A tyrosine on a strand of the target, a bacterial acyl-CoA thioesterase, lay where the helix and strand of a 71-residue minibinder converged. All structures and outcomes described here were computed, and none was measured.

Target sequence: MRPAPHLYRHRVRYADTDQMGVVYHARYLEWFEAARTEMLRDQGLPYKRLEEAGVSLPVIEAYCRYRFPVRYDDLVEVATQMGERSGLRFRLDYEVRVENDPALRIEGYTWHCYVGRHGRPIRPPAEFADFFERL

Starting binder: QEEEREIFLRMLRSLLRYFQKEAKTSSGSESEAFKAMAEAASAALESLENSGDGDNPDFEVVFRFFFDFDF

Here is the predicted structure of the unmutated complex.
């Protein structure tokens, strides 16, 4: 059974935009990162705990579909949810909206690999695998 | 709609320049991947410019990341 998506919120600042008020493309990927980091923390597995166990979750692929732009002072809401699992990889899905507006602004995903010490793909320890199964 | 389309054109131009820069400053398979991402961004930009009459000015991008895996 798939749990409800995790919500991460960010108020868009001038630092997020160029001189013409357009949000830098890298900010959307940074918002995805913040959203998944907080989702893991809120569900009991902060990234620091994974790191201490020698496990990292690098992004191997990211996808964004930009349907409507976001602007300065929008309250961005990033909904994050576990998607497909495949071998030593898993996908997180993202939907970006602005508070009080149901229009989907950006949708995307990130594919991750479980990587251990020395930089090799691994199966995560059973404790972490059980956690990711419950996402 | 016209303002949203202009925003997306600016974003896509910025992405294209980024991919082109990364292709020039990297080598081997990483450079070839950035070239492919630049080609896709260029095609998306052309499509967005030529479909200005369209109702939905969206676009999509795939980013690929590279790791040295120790086998």
């Amino acid at each position: 059974m798939r749990p409800a998506p995790h919500l991460y919120r960010h108020r868009v600042r001038y630092a997020d935009t160029d001189q013409m008020g357009v949000v830098y493309h890298a900010r959307y990927l940074e918002w995805f990162e913040a959203a998944r980091t907080e989702m893991l923390r809120d569900q009991g597995l902060p990234y620091k705990r994974l790191e201490e166990a020698g496990v990292s979750l690098p992004v191997i692929e990211a996808y964004c579909r930009y349907r409507f732009p976001v602007r300065y002072d929008d309250l961005v809401e990033v909904a994050t949810q576990m998607g497909e699992r495949s071998g030593l990889r898993f996908r997180l899905d993202y939907e970006v909206r602005v508070e009080n507006d149901p229009a989907l602004r950006i949708e995307g995903y990130t594919w991750h690999c479980y990587v251990g010490r020395h930089g090799r793909p691994i199966r995560p320890p059973a404790e972490f695998a059980d956690f990711f199964e419950r996402l | 709609q016209e303002e949203e389309r202009e925003i997306f054109l600016r974003m896509l131009r910025s992405l294209l320049r980024y991919f082109q820069k990364e292709a020039k400053t990297s080598s081997g398979s990483e450079s070839e991947a950035f070239k492919a991402m630049a080609e896709a961004a260029s095609a998306a930009l052309e499509s967005l410019e030529n479909s200005g009459d369209g109702d939905n000015p969206d676009f999509e991008v795939v980013f690929r990341f590279f790791f040295d895996f120790d086998f």

That residue, target Tyr66, touched Phe8 and Met11 of the binder's first helix and Phe59 of its strand, which paired with the target backbone from Ile60 to Tyr66. Each mutant was made from the best design so far, called the parent. Residues below belong to the binder unless assigned to the target.

According to the prediction, the mutant with tyrosine in place of Phe65 and asparagine in place of both Asp68 and Asp70 bound far worse than the parent. Phe65 had rested against target Val59, Ile60 and Glu61, and loop residue Asp70 had made a backbone hydrogen bond with target Arg120. The mutant could not be placed reliably, leaving the cause open.

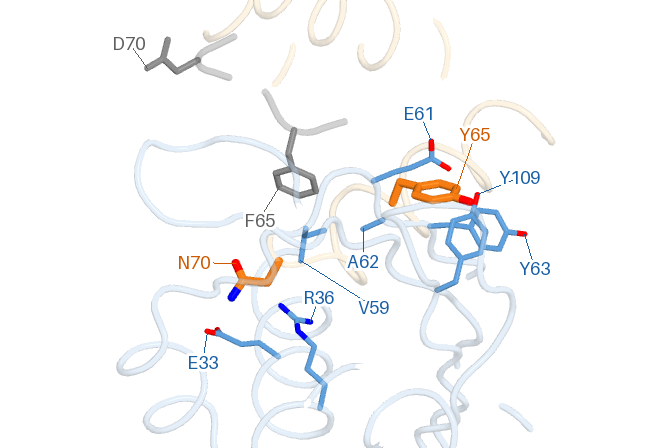
Tyrosine in place of Phe65 and asparagine in place of Asp70, overlaid on the parent's pose, with old side chains gray, new ones orange and target residues, including Val59 and Glu61, blue. These views use one predicted model apiece and draw its polar contacts as dashes; the text follows the consensus of the predictions, so the two can differ.

Assuming the binder acquired tryptophan in place of Phe8, glutamate in place of Asp58 and tyrosine in place of Phe66, the complex was predicted to be more stable, and this mutant became the parent. Trp8 still covered target Tyr66 through Pro69 and hydrogen-bonded to the backbone of target Arg67, which a phenyl ring cannot do. Glu58 kept the salt bridge to target Arg65, while binder position 66 still lacked a steady partner. Met11, Val61 and Phe71 also gained packing.

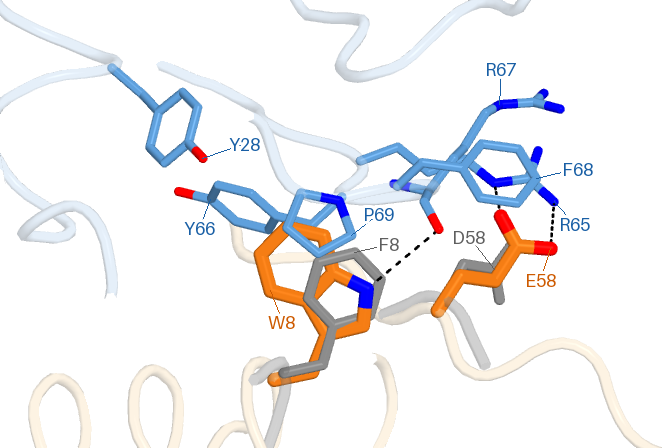
Tryptophan in place of Phe8 and glutamate in place of Asp58, with target Arg65 through Pro69.

Asparagine in place of Arg10, threonine in place of Glu58 and lysine in place of Arg64 were evaluated together, and predicted binding was far weaker. Lys64 still paired with target Glu61, but the shorter, neutral Asn10 and Thr58 lost salt bridges to target Asp18 and Arg65, respectively, a plausible cost.

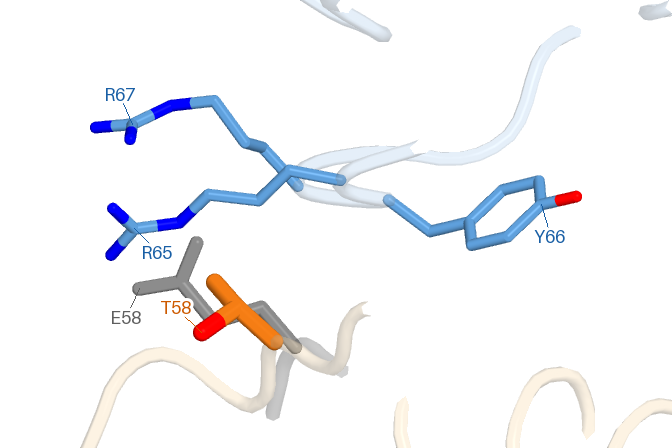
Threonine in place of Glu58, beside target Arg65 and Arg67.

In the prediction, the mutant with tryptophan in place of Glu3, alanine in place of Val62 and isoleucine in place of Phe71 bound far worse. Its position was uncertain. The mutations removed the charge that had paired with target Arg71, shortened a side chain against target Glu61 and took the terminal ring from target Ile60, Arg89, Cys113 and Pro121.

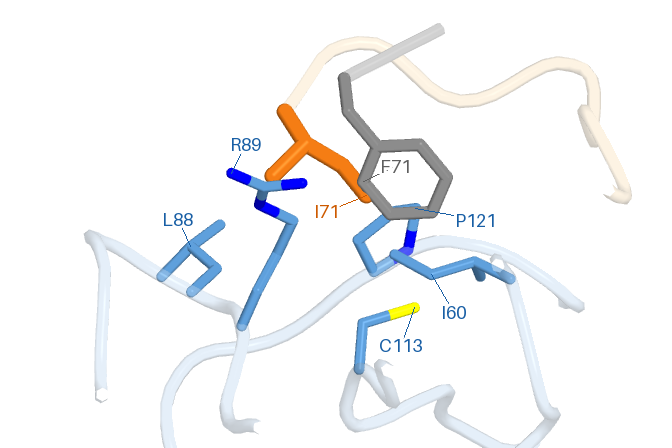
Isoleucine in place of Phe71, near target Ile60, Arg89, Cys113 and Pro121.

With glutamate in place of Arg10, tyrosine in place of Glu60 and lysine in place of Arg64, the complex was expected to be far less stable. No dependable pose emerged. Glu10 may have repelled target Asp18, and the strand gave up a carboxylate that had hydrogen-bonded to target Tyr63.

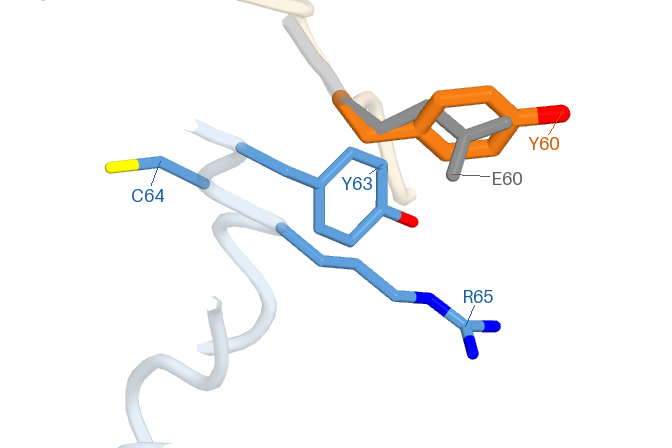
Tyrosine in place of Glu60, beside target Tyr63 and Arg65.

Evaluation of tyrosine in place of Glu3, leucine in place of Ile7 and lysine in place of Arg64 gave far weaker predicted binding. In the parent, Ile7 lay against target Val22 and Pro69, and the other two residues formed salt bridges. The mutant's contacts were too uncertain to compare.

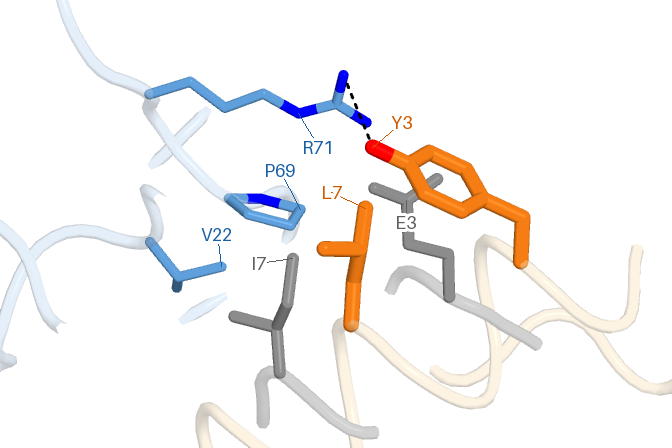
Leucine in place of Ile7 and tyrosine in place of Glu3, with target Val22, Pro69 and Arg71.

According to the prediction, the mutant with alanine in place of Glu3 and valine in place of Ile7 bound far worse. Val7 still reached target Val22 and Pro69, but Ala3 lost the helix's salt bridge to target Arg71. Either the missing charge or the smaller nonpolar surface could have been responsible.

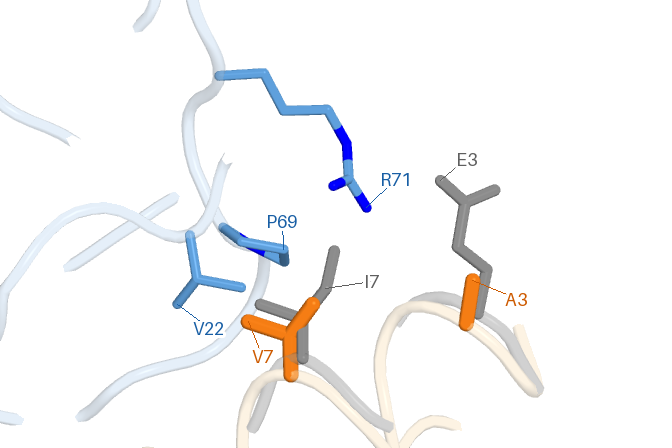
Valine in place of Ile7 and alanine in place of Glu3, with target Val22, Pro69 and Arg71.

Assuming the strand acquired threonine in place of Val61 and tyrosine in place of Phe65, the modelled complex was far less stable and had no well-defined arrangement. The original residues had packed against target Tyr66 and Val59 through Glu61, respectively. Both replacements introduced hydroxyl groups, which may have been costly to bury.

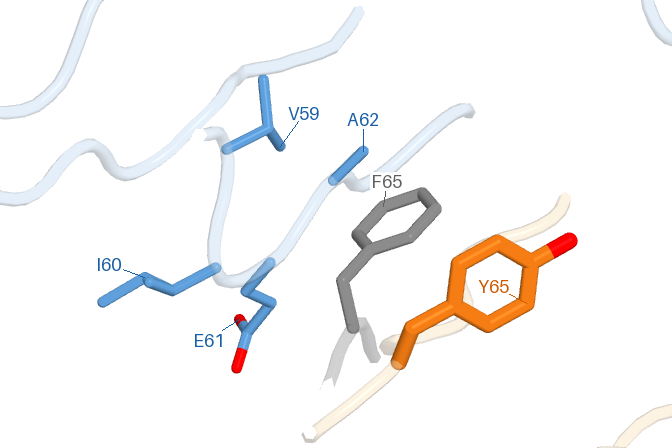
Tyrosine in place of Phe65, overlaid on the parent's pose beside target Val59 through Ala62.

Histidine in place of both Arg10 and Val61 was evaluated, and computed binding was far weaker. Arg10 had engaged target Asp18, Met20 and Val22, while Val61 sat in the paired strand opposite target Cys64. Without a trustworthy pose, this mutant alone could not show which mutation mattered.

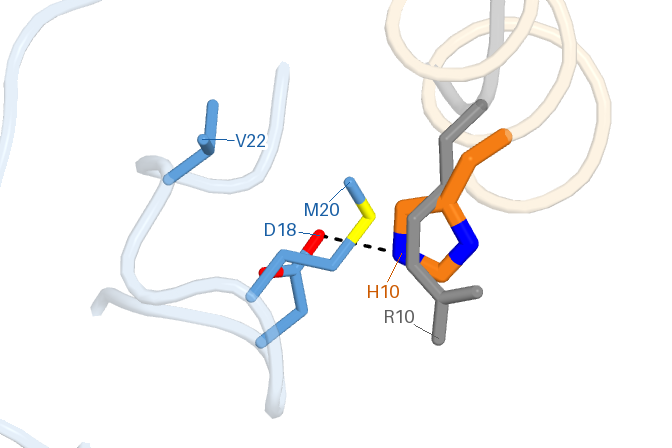
Histidine in place of Arg10, near target Asp18, Met20 and Val22.

As modelled, the mutant with valine in place of Leu15, leucine in place of Asn56 and serine in place of Phe71 bound far worse and found no clear placement. Leu15 had touched target His25, and Asn56 target Phe68. Valine's lower helix propensity or serine's poor coverage around target Pro121 may have contributed.

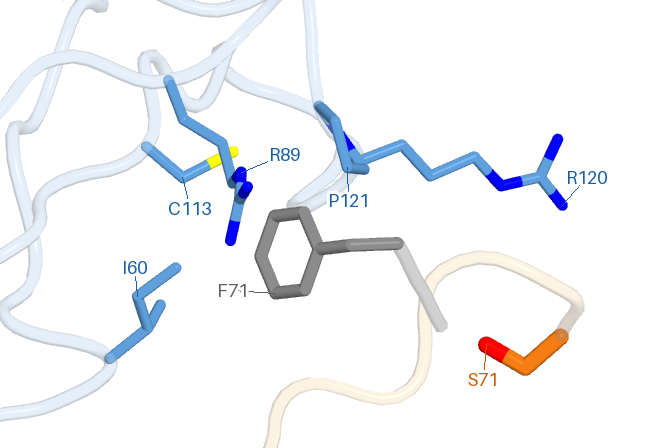
Serine in place of Phe71, overlaid on the parent's pose near target Ile60, Cys113 and Pro121.

With aspartate in place of Glu3, leucine in place of Arg10 and tyrosine in place of Phe65, the complex was predicted to be far less stable. Its geometry was unresolved. Asp3 had less reach toward target Arg71, Leu10 could not pair with target Asp18, and Tyr65 again accompanied a large loss without being tested alone.

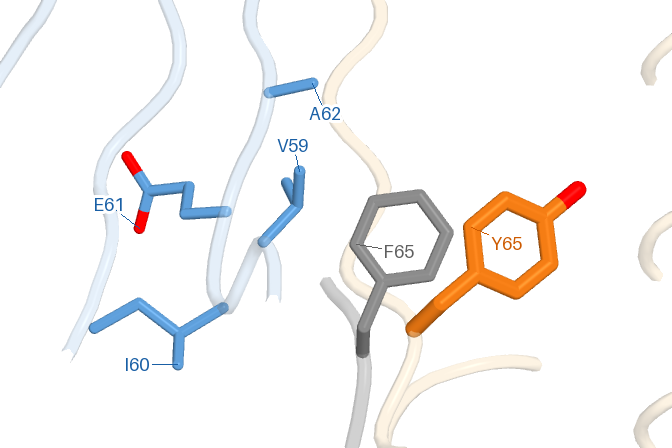
Tyrosine in place of Phe65, superimposed on the parent's pose with target Val59 through Ala62.

Histidine in place of Arg10, methionine in place of Leu15 and isoleucine in place of Val62 were evaluated together. Predicted binding was stronger, and all three were carried forward. His10 exchanged the salt bridge with target Asp18 for a hydrogen bond and stayed against target Met20 and Val22. Met15 and Ile62 preserved contacts with target His25 and Glu61, while Trp8 lost its hydrogen bond. These contacts did not clearly explain the gain, but tolerance of His10 cast suspicion on His61 in the earlier double-histidine mutant.

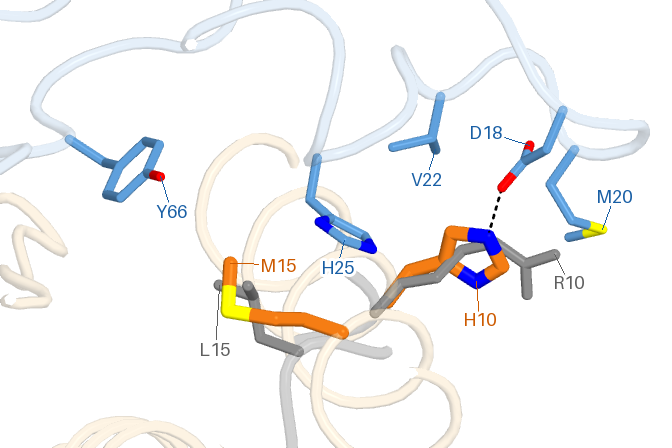
Histidine in place of Arg10 and methionine in place of Leu15, with target Asp18, Met20, Val22 and His25.

According to the prediction, the mutant with phenylalanine in place of Glu58, tryptophan in place of Phe63 and leucine in place of Phe65 bound far worse. It lacked a reliable pose. Phe58 could not maintain salt bridges with target Arg65 and Arg67, and Trp63 may have fitted poorly against target Leu29, Ala62 and Cys64.

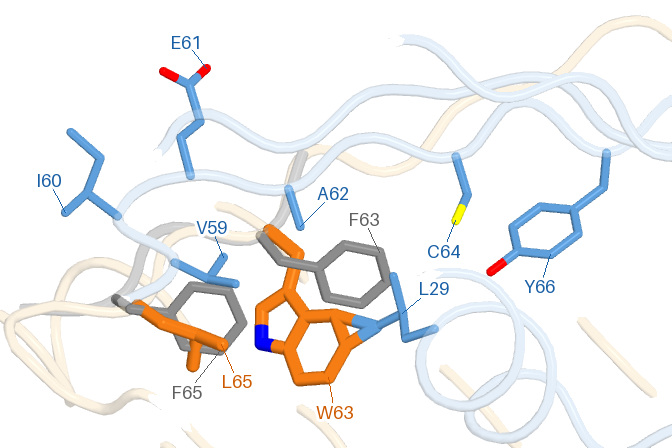
Tryptophan in place of Phe63 and leucine in place of Phe65, with target Leu29, Val59, Ala62 and Cys64.

Assuming the binder acquired alanine in place of Asn56, methionine in place of Phe63 and leucine in place of Phe71, the computed complex was far less stable and poorly defined. Asn56 had only grazed the target, whereas both rings had packed against it, suggesting that nonpolar character alone did not replace their shape.

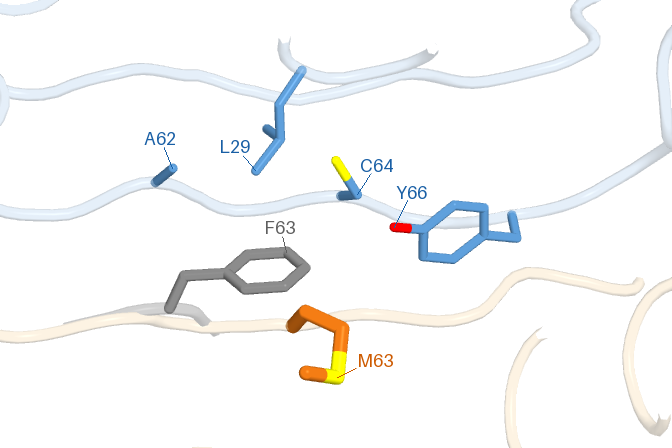
Methionine in place of Phe63, overlaid on the parent's pose near target Leu29, Ala62 and Cys64.

Evaluation of threonine in place of Glu58 and histidine in place of Val61 gave far weaker predicted binding, with no credible placement. Both mutations had appeared in earlier losses. Removing the charge beside target Arg65 and Arg67 and putting a polar ring against target Tyr66 were both plausible causes.

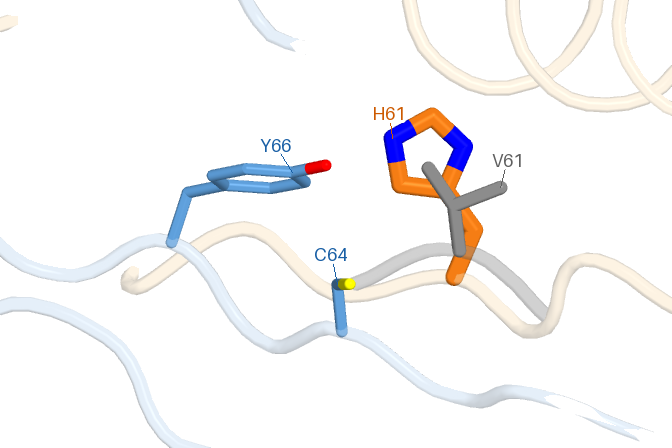
Histidine in place of Val61, beside target Cys64 and Tyr66.

In the prediction, the mutant with tryptophan in place of Glu3, tyrosine in place of Glu4 and leucine in place of Phe59 bound far worse. Leu59 retained its backbone bond and packing with target Tyr66, and Tyr4 reached target Phe68 as well as Pro69. However, Trp3 lost the link to target Arg71 and Met11 left target Tyr28, perhaps outweighing the added packing.

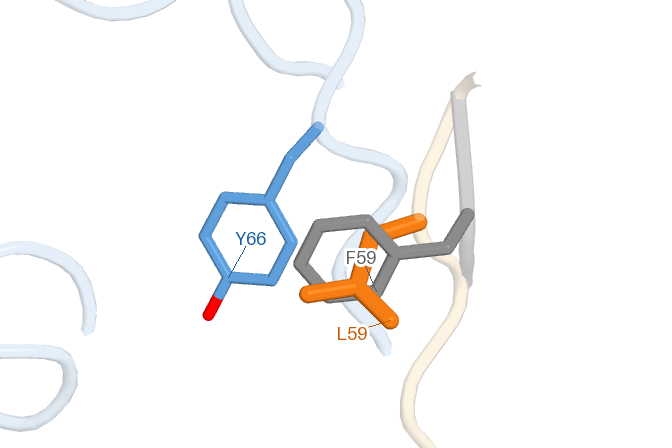
Leucine in place of Phe59, beside target Tyr66.

With tyrosine in place of Trp8, leucine in place of Glu60 and aspartate in place of Ile62, the complex was expected to be far less stable. The binder shifted, and Tyr8 retained only target Pro69. Leu60 now paired with the backbone of target Tyr66, and Asp62 took over Glu60's partners, target Tyr63 and Arg65. The strand appeared to have slipped in register, possibly following the relocated carboxylate.

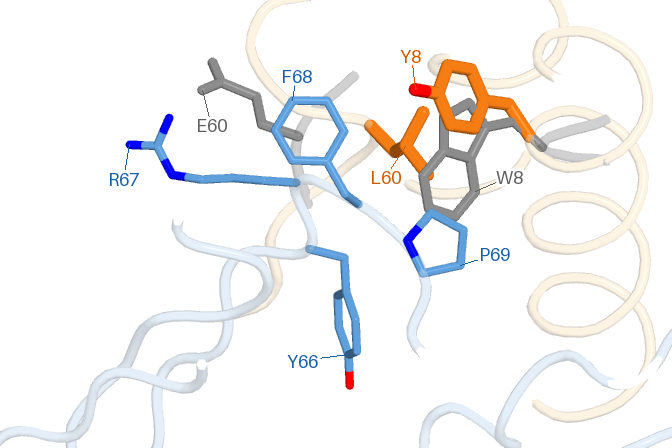
Tyrosine in place of Trp8 and leucine in place of Glu60, with the parent overlaid on the new pose near target Tyr66 through Pro69.

Aspartate in place of Tyr18 and methionine in place of Val61 were evaluated together. This mutant was predicted to bind more strongly and became the parent. On the helix, binder Asp18 hydrogen-bonded to target His25, where tyrosine had only packed. Met61 kept the backbone bond to target Cys64 and the packing against target Tyr66, which may have suited a nonpolar chain better than threonine or histidine. Neither mutation's contribution was isolated.

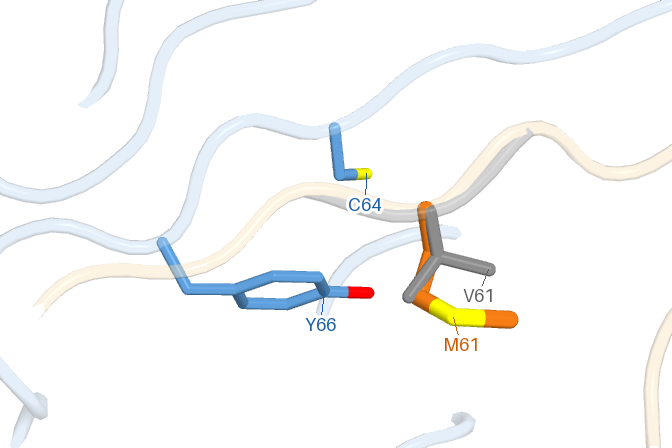
Methionine in place of Val61, beside target Cys64 and Tyr66.

According to the prediction, the mutant with serine in place of Gln1 and glutamine in place of Met11 bound far worse. Position 1 had no lasting contact in either form. Gln11 kept target His25 but lost target Tyr28 and Tyr66, suggesting that a polar amide suited this aromatic patch poorly.

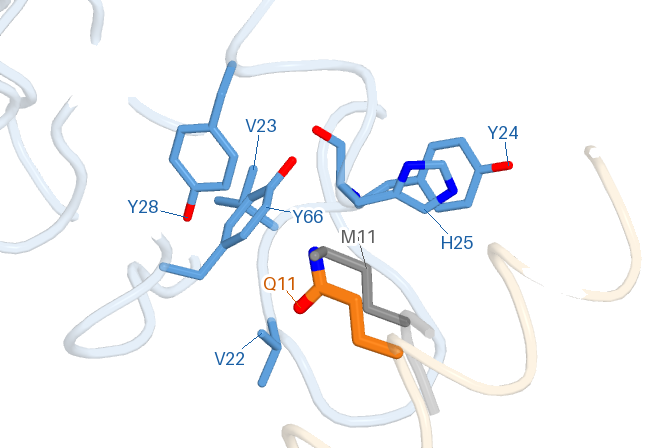
Glutamine in place of Met11, among target His25, Tyr28 and Tyr66.

The best design carried Trp8, His10, Met15, Asp18, Glu58, Met61, Ile62 and Tyr66. It was predicted to bind far better than the starting binder, through a confidently modelled interface.

Final binder: QEEEREIWLHMLRSMLRDFQKEAKTSSGSESEAFKAMAEAASAALESLENSGDGDNPEFEMIFRFYFDFDF

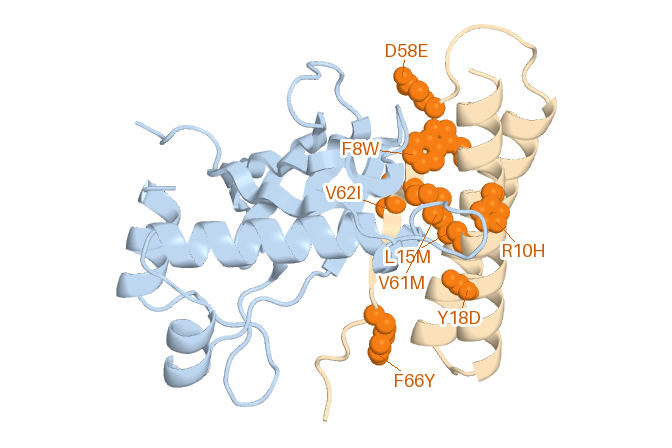
The final complex, with the target pale blue, the binder pale orange and side chains that differ from the start as orange spheres.

Overall, the predictions favored a binder strand paired with the target backbone through positions 59, 61, 63 and 65, with methionine or valine at 61 and phenylalanine at the others. On the helix, they favored tryptophan at 8 and methionine at 11 around target Tyr66, nonpolar residues at 7 and 15, and hydrogen-bonding residues at 10 and 18 for target Asp18 and His25. Glutamates at 3, 58 and 60 complemented target Arg71, Arg65 and Tyr63, respectively, and Arg64 complemented target Glu61. The predictions disfavored removing those acids, placing polar side chains at 11 or 61, and replacing phenylalanine at 63, 65 or 71. Because every mutant combined mutations, these preferences for individual positions remained inferences.